Mutations in an antibody Fv modelled against a DUF433 protein

The target was a DUF433 domain-containing protein from an Acidobacteriota bacterium, possibly a single domain of it: MTLSDIPGGLQEWFEQTPDVLQGKLRIRGSRISVEQVLELVESGVSPSQIVESFPTINLPAISAVERLAASCGLRMLWFGARLRE

Starting Fv, with heavy (HC) and light (LC) chains each numbered sequentially: VH: QVQLVQSGAEVKKPGASVKVSCRASGYTSGYSLFSWVRQAPGQGLEWMGWIVAALDMTDYSQKLQGRVTMTTDTSTNTVYMELRTLQSDDTAVYYCARNIRWRSRSGKLEHKQVWGQGTTVTVSS VL: DVVMTQSPLSLPVTLGQPASISCRSSQSLLDVFGTTYLNWFQQGPGQSPRRLIYKASNRDSGVPDRFSGSGSGTDFTLKISRVEAEDVGVYYCMQSSYGPNTFGGGTKVEIK

Predicted structure:
Amino acid sequence: MTLSDIPGGLQEWFEQTPDVLQGKLRIRGSRISVEQVLELVESGVSPSQIVESFPTINLPAISAVERLAASCGLRMLWFGARLRE
Amino acid sequence: QVQLVQSGAEVKKPGASVKVSCRASGYTSGYSLFSWVRQAPGQGLEWMGWIVAALDMTDYSQKLQGRVTMTTDTSTNTVYMELRTLQSDDTAVYYCARNIRWRSRSGKLEHKQVWGQGTTVTVSS
Amino acid sequence: DVVMTQSPLSLPVTLGQPASISCRSSQSLLDVFGTTYLNWFQQGPGQSPRRLIYKASNRDSGVPDRFSGSGSGTDFTLKISRVEAEDVGVYYCMQSSYGPNTFGGGTKVEIK
């Protein structure tokens, strides 16, 4: 997924550059990828605990990740494909 | 299927350290979360902390902060928990646990938590 | 830390009958996104724990449907619709909404 694939109301929360996390989509101003946040949430780590562990992100940013996943089905595609093997 | 196999029982003196391993067999992703839980004899469960493999991300219980370190070796799918400056009240069975997810043949996303067999650590003077 | 209080401490049950275990948190477990991270575990004699319920009401894979979780806010319930012999052991609730994760004190279920 690239930044241009993101709904316009959500793009401001994210960034993507080749030199950070090998170009993975990430929360703006952080080194935490969207994939990493989704993995944590699906593993049972609450948003409050994520913010405690990653001071460069906040609850609104995690909300943006969850809204992105809901609109694009990312949670199902990312984890389903990787875990079946 | 995923299994967690822990290292064997340990007997330690007060002041020593112990390092317990937890190896995941079967296929795992690089973003697996492992939890550590301990249980003193005749007592309830106590959460110690968690580690996200591949991210080196940890969170520890405040009670154990400064004495516990959790690490990973992704090449062997192994998580380690080291507890330092052992006291007699650190005598317990130590468990690792891991969440797994998969898509069933019907397309349903399944969730399961897998537990290791436990490692008994005895701290005696 | 969030304190989790279970009741009863000991629950004698009759095979084939329903059973219910309560868990109360010292603060609401509903996070800002409307999710409640309340988990239920069972530990049989001499065994590792196993998770039964995550996010208040979702059964772990392979957990029989006679187990159900309910509740929100601060009050949570685990129900067994028809008790079987293998259901003996100690049951724990645990919250993972706010760090550190904290367990309840346990409820021992035994056949009377």
């Amino acid at each position: 997924m690239t930044l241009s694939d993101i709904p316009g109301g959500l793009q401001e929360w994210f960034e993507q550059t080749p030199d950070v996390l090998q170009g993975k989509l990430r929360i703006r101003g952080s080194r935490i990828s969207v994939e990493q946040v989704l993995e944590l949430v699906e593993s049972g780590v609450s948003p409050s605990q994520i913010v405690e562990s990653f001071p460069t992100i906040n609850l609104p940013a995690i909300s943006a990740v969850e809204r992105l996943a809901a609109s694009c089905g990312l949670r199902m595609l990312w984890f389903g494909a990787r875990l079946r093997e | 299927q995923v299994q967690l196999v822990q290292s064997g029982a340990e007997v330690k003196k007060p002041g020593a350290s112990v390092k317990v391993s937890c190896r995941a067999s079967g296929y795992t992703s690089g973003y697996s979360l492992f939890s550590w839980v301990r249980q003193a004899p005749g007592q309830g469960l106590e959460w110690m902390g968690w580690i996200v493999a591949a991210l080196d991300m940890t969170d520890y219980s405040q009670k154990l902060q400064g004495r516990v370190t959790m690490t990973t070796d992704t090449s062997t799918n192994t998580v380690y928990m080291e507890l330092r400056t052992l006291q007699s009240d650190d005598t317990a069975v130590y468990y690792c646990a891991r969440n797994i997810r998969w898509r069933s043949r019907s397309g349903k996303l399944e969730h399961k938590q897998v537990w290791g067999q436990g490692t008994t650590v005895t701290v005696s003077s | 830390d969030v304190v989790m209080t279970q009741s009863p401490l000991s629950l004698p049950v009759t095979l084939g009958q329903p059973a219910s275990i309560s868990c109360r948190s010292s603060q609401s477990l509903l996070d800002v996104f409307g999710t409640t991270y309340l988990n239920w575990f069972q530990q049989g004699p001499g065994q590792s724990p196993r998770r039964l319920i995550y996010k208040a009401s979702n059964r772990d894979s392979g957990v029989p449907d006679r187990f159900s979780g309910s509740g929100s806010g601060t009050d949570f319930t685990l129900k067994i619709s028809r008790v079987e012999a293998e259901d003996v052991g100690v049951y724990y609730c645990m919250q993972s909404s706010y760090g550190p994760n904290t367990f309840g004190g346990g409820t021992k279920v035994e056949i009377k």

All structures and effects on binding are a prediction model's estimates, presumably reasonable but never measured.

Step 1. When HC Leu33 to Tyr was applied, predicted binding went down. The leucine had rested against target Ser43, and the variant could not be placed reliably on the target. The larger ring may not have fitted there.

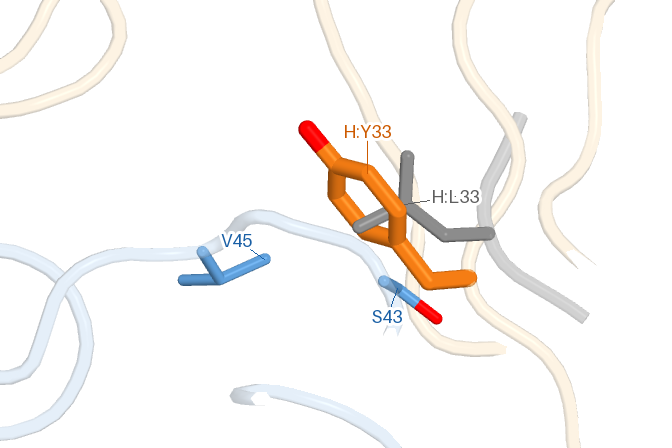
HC Leu33 to Tyr near target Ser43 and Val45, with the old side chain gray, the new one orange and target residues blue. Dashes in these pictures mark polar contacts in a single prediction; the text counts only contacts that most of the models share.

Step 2. The HC Ser104 to Pro change decreased predicted affinity. The serine had no lasting target contact, so contacts did not explain why the binding mode became uncertain. Proline may have constrained the CDR-H3 backbone.

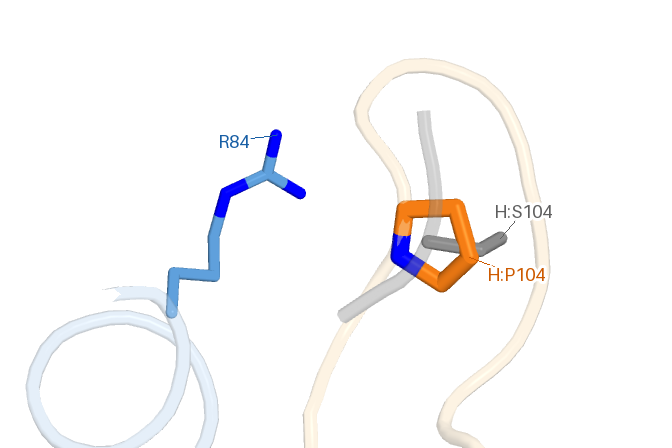
HC Ser104 to Pro, overlaid on the earlier pose, near target Arg84.

Step 3. The variant combining HC Trp102 to Met, LC Phe33 to His, LC Gly99 to Ser and LC Asn101 to Ser showed a predicted loss in affinity. No dependable complex emerged. LC Phe33 had covered target Pro47, Leu59, Ile62 and Ser63, a mostly nonpolar patch probably less suited to histidine, and LC Asn101 had hydrogen-bonded to target Gln49. The other two residues had only grazed the target.

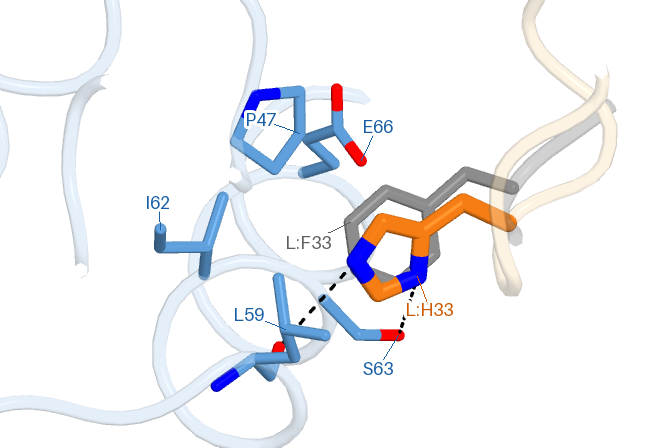
LC Phe33 to His near target Pro47, Leu59, Ile62 and Ser63.

Step 4. With HC Ser104 to Thr and LC Gly99 to Gln, the complex was predicted to form less readily. Its geometry was uncertain, and the old contacts offered little explanation: only the glycine had brushed the target, at Gln49.

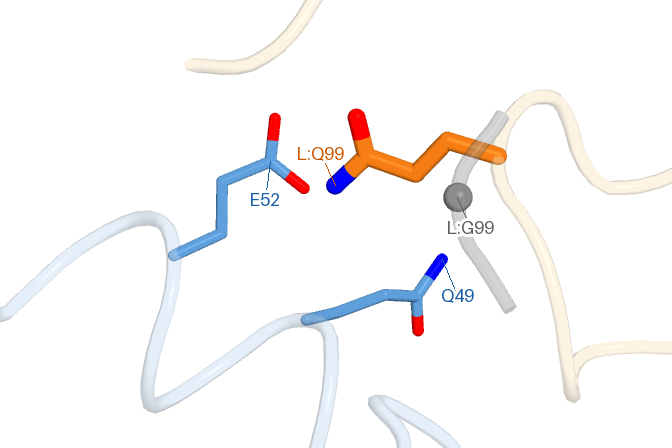
LC Gly99 to Gln near target Gln49 and Glu52.

Step 5. After HC Leu55 to Pro and LC Tyr37 to Phe, the binder was expected to bind tighter. HC Pro55 exchanged packing on target Gln36 for a backbone hydrogen bond, while LC Phe37 stayed against target Gly44, Ser46 and Pro47. HC Trp50 gained packing on target Leu40 and Phe54, HC Leu33 gained a backbone hydrogen bond to target Glu39, and HC Asp59 no longer lay near the like-charged target Glu52. Both mutations were carried forward, their contributions unseparated.

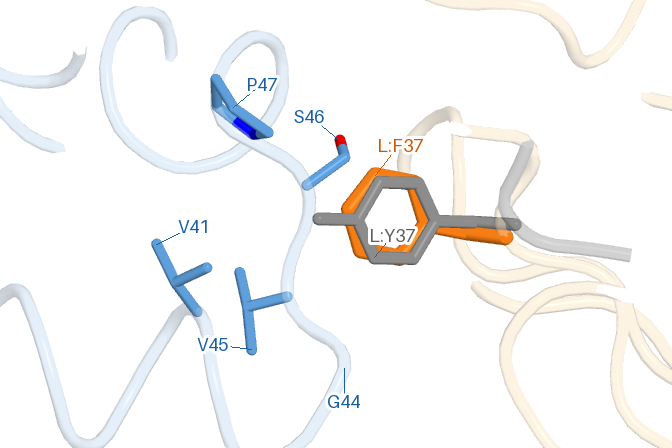
LC Tyr37 to Phe near target Gly44, Ser46 and Pro47.

Step 6. When HC Tyr31 to Phe and LC Tyr98 to Asp were applied, modelled binding fell below that of the best design so far. HC Tyr31 had hydrogen-bonded to target Lys24, and LC Tyr98 had lain against target Ser48. Losing the first residue's hydroxyl or the second's ring could explain why no convincing pose remained.

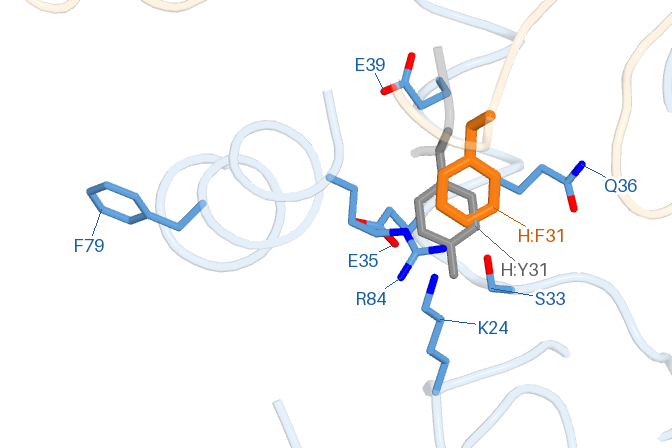
HC Tyr31 to Phe near target Lys24, Glu35 and Gln36.

Step 7. Together, HC Ser32 to Asp and HC Leu33 to Asp decreased predicted affinity. The serine had skimmed target Glu39, while the leucine had bonded to it through the backbone and packed on target Ser43. The variant's placement was unreliable, perhaps because a nonpolar contact was replaced by charge near a glutamate.

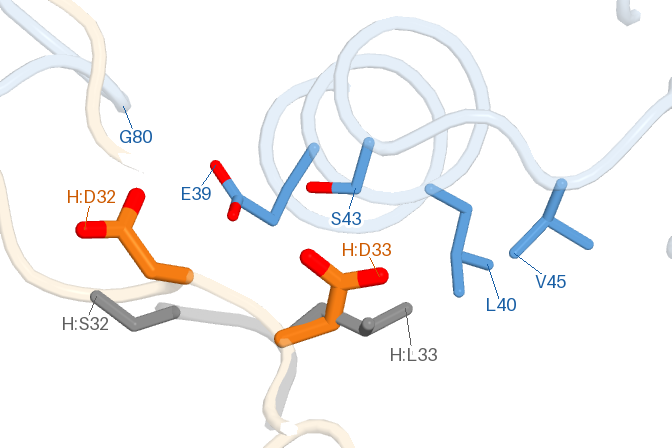
HC Ser32 to Asp and HC Leu33 to Asp, overlaid on the earlier pose, near target Glu39 and Ser43.

Step 8. The variant with HC Ser29 to Asn, HC Pro55 to Met, HC His111 to Tyr and LC Phe37 to Tyr showed a predicted gain in affinity. The pose shifted. HC Met55 packed on target Gln36 and Phe54, as suits a flexible nonpolar side chain, and HC Tyr111 hydrogen-bonded to target Glu42, which the histidine had hardly reached. HC Asn29 made no stable contact, and LC Tyr37 kept the phenylalanine's partners. All four were retained, superseding both step 5 mutations, though none could be credited alone.

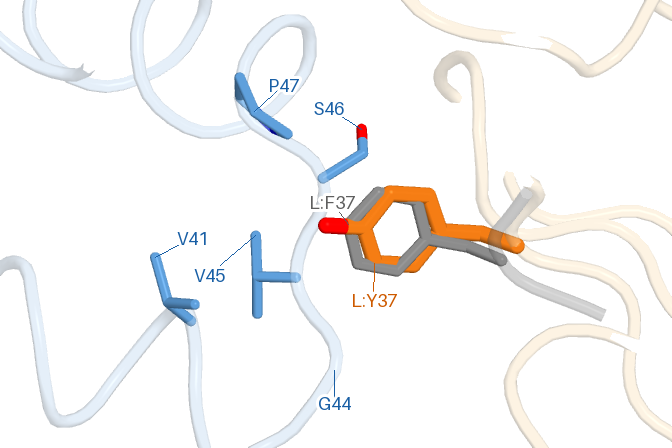
LC Phe37 to Tyr near target Gly44, Ser46 and Pro47.

Step 9. With LC Asn101 to His, the complex was predicted to form far less readily. The hydrogen bond to target Gln49 dwindled to a glancing contact, and LC Tyr98 and HC Leu33 lost their packing on target Ser48 and Val45, respectively. The compact amide apparently offered a geometry that the ring could not match.

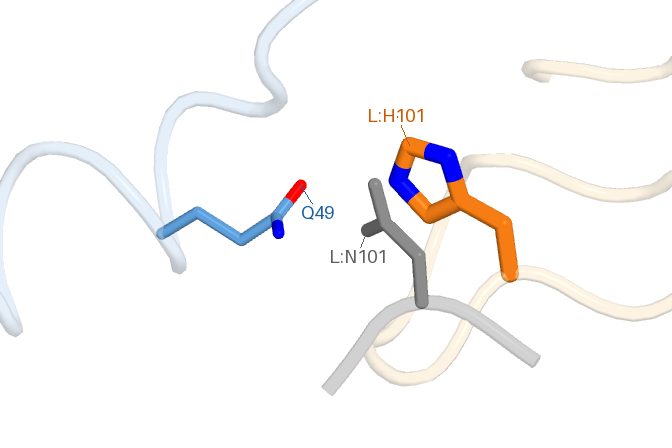
LC Asn101 to His near target Gln49.

Step 10. After HC Ser32 to Asp, the binder was expected to bind tighter. The serine had no stable contact and the aspartate only grazed target Ser43, but neighbouring HC Tyr31 gained a backbone hydrogen bond to that residue. The benefit was probably indirect, and came despite lost packing on target Val45 and Phe79. The mutation was kept, and it suggested that HC Leu33 to Asp had been the liability in step 7, although the background differed.

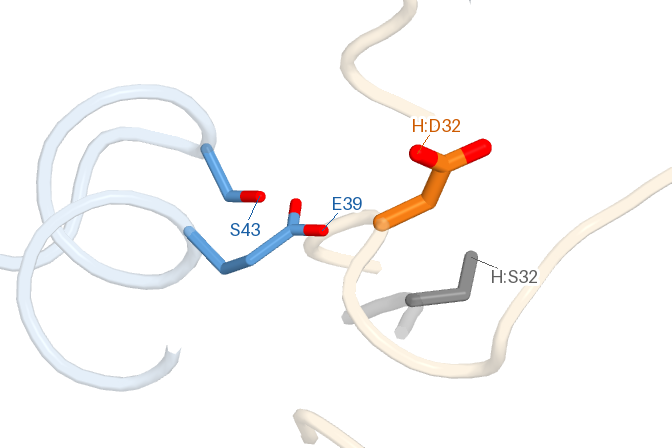
HC Ser32 to Asp near target Glu39 and Ser43.

Step 11. When LC Gly99 to Ser was applied, predicted binding stayed about flat. Like the glycine, the serine brushed target Gln49, and it also reached target Glu52. New contacts elsewhere, including a hydrogen bond from HC Asp59 to target Gln49, brought no net benefit, and HC Leu109 lost its packing on target Met76. The glycine was retained.

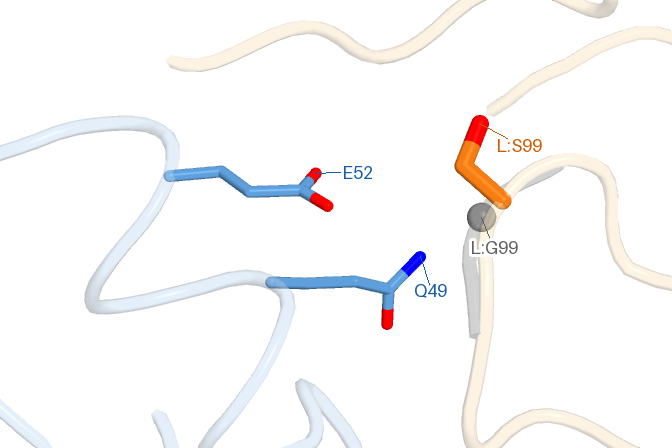
LC Gly99 to Ser near target Gln49 and Glu52.

Step 12. Together, HC Asn99 to Ile, LC Tyr37 to Ala, LC Ser97 to Phe and LC Gly99 to Pro sharply decreased predicted affinity. No credible pose was found. Isoleucine could not replace the asparagine's hydrogen bond to the target Ser43 backbone, and alanine removed the ring from target Ser46 and Pro47. The other two mutations may have disturbed the backbone hydrogen bond from LC Ser97 to target Ser46.

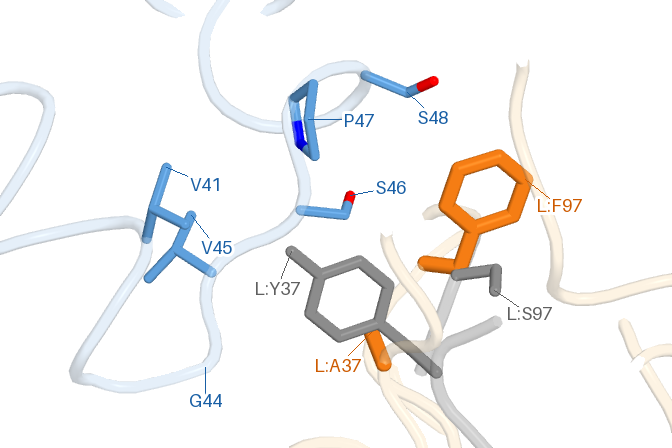
LC Ser97 to Phe and LC Tyr37 to Ala near target Ser46 and Pro47.

Step 13. The variant with HC Tyr31 to Phe, HC Leu33 to Met, HC Asn99 to Arg and LC Ser96 to Tyr showed a large predicted loss in affinity. Its binding mode was unresolved. All three original HC residues had contacted target Ser43, so that cluster may have been disrupted. LC Ser96 had only skimmed target Ser46 and Gln49.

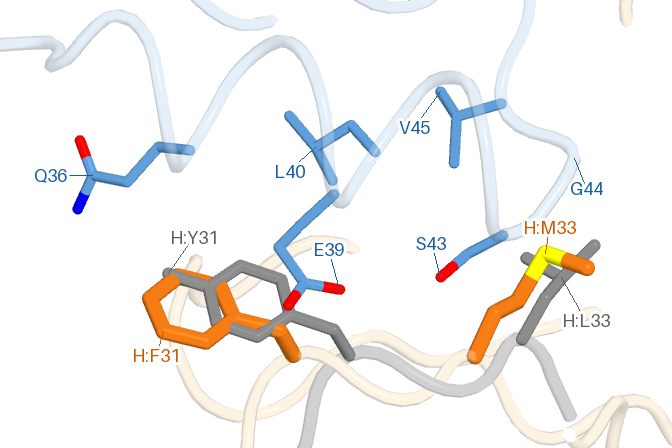
HC Tyr31 to Phe and HC Leu33 to Met near target Glu39 and Ser43.

Step 14. With LC Tyr37 to Asn and LC Tyr98 to Asn, the complex was predicted to form less readily. The first position lost its packing on target Ser46 and Pro47, and the second kept only marginal contact with target Ser48. LC Asp31 and LC Val32 settled against target Pro47 but apparently could not make up for the rings.

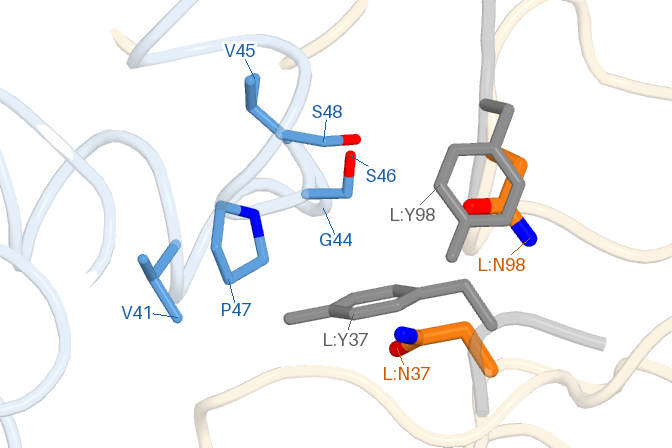
LC Tyr37 to Asn and LC Tyr98 to Asn near target Ser46, Pro47 and Ser48.

Step 15. After HC Val52 to Pro, HC Tyr111 to Ala, LC Tyr37 to Ile and LC Asn101 to His, the binder was expected to bind far more loosely. The original residues had contacted target Leu40, Glu42, Ser46 with Pro47, and Gln49, respectively, and the variant could not be positioned reliably. The histidine, already unfavourable alone, probably contributed.

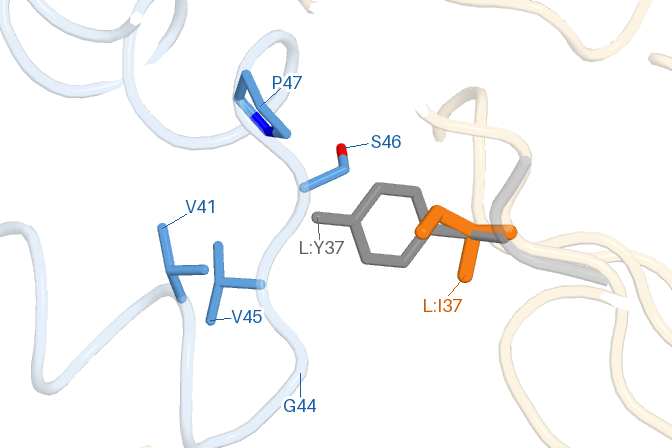
LC Tyr37 to Ile, overlaid on the earlier pose, near target Ser46 and Pro47.

The best design overall came from step 10 and carried HC Ser29 to Asn, HC Ser32 to Asp, HC Leu55 to Met and HC His111 to Tyr. It was predicted to bind far better than the start, with moderate confidence in its interface.

Final sequence: VH: QVQLVQSGAEVKKPGASVKVSCRASGYTNGYDLFSWVRQAPGQGLEWMGWIVAAMDMTDYSQKLQGRVTMTTDTSTNTVYMELRTLQSDDTAVYYCARNIRWRSRSGKLEYKQVWGQGTTVTVSS VL: DVVMTQSPLSLPVTLGQPASISCRSSQSLLDVFGTTYLNWFQQGPGQSPRRLIYKASNRDSGVPDRFSGSGSGTDFTLKISRVEAEDVGVYYCMQSSYGPNTFGGGTKVEIK

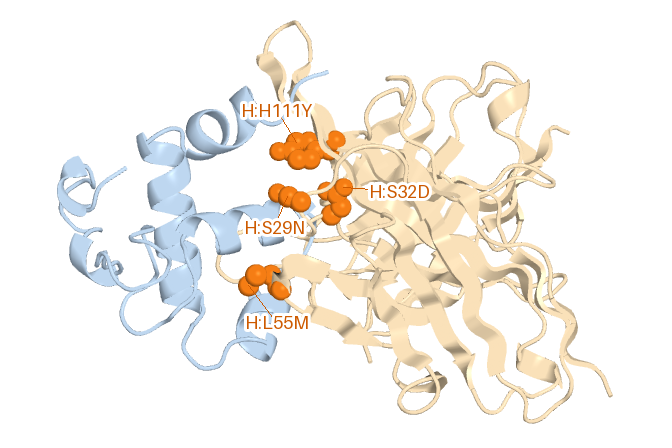
The final complex, with the target pale blue, the binder pale orange and side chains differing from the start as orange spheres.

The predictions favoured nonpolar cover for two target patches: HC Val52, Met55 and Met57 over target Leu40 and Phe54, and LC Phe33 over target Pro47, Leu59 and Ile62. They also favoured aromatic rings at LC positions 37 and 98, along target Ser46 to Ser48. Around target Ser43, they preferred HC Tyr31, Leu33 and Asn99, supported by HC Asp32. Polar partners completed the modelled interface: LC Asn101 for target Gln49, HC Tyr111 for target Glu42, and HC Arg101 and Arg105 in salt bridges with target Glu39 and Glu85, although the arginines were never varied.

The clearest changes to avoid, each predicted to weaken binding on its own, were histidine at LC position 101, tyrosine at HC position 33 and proline at HC position 104. Evidence against the other unfavourable mutations came only from combinations.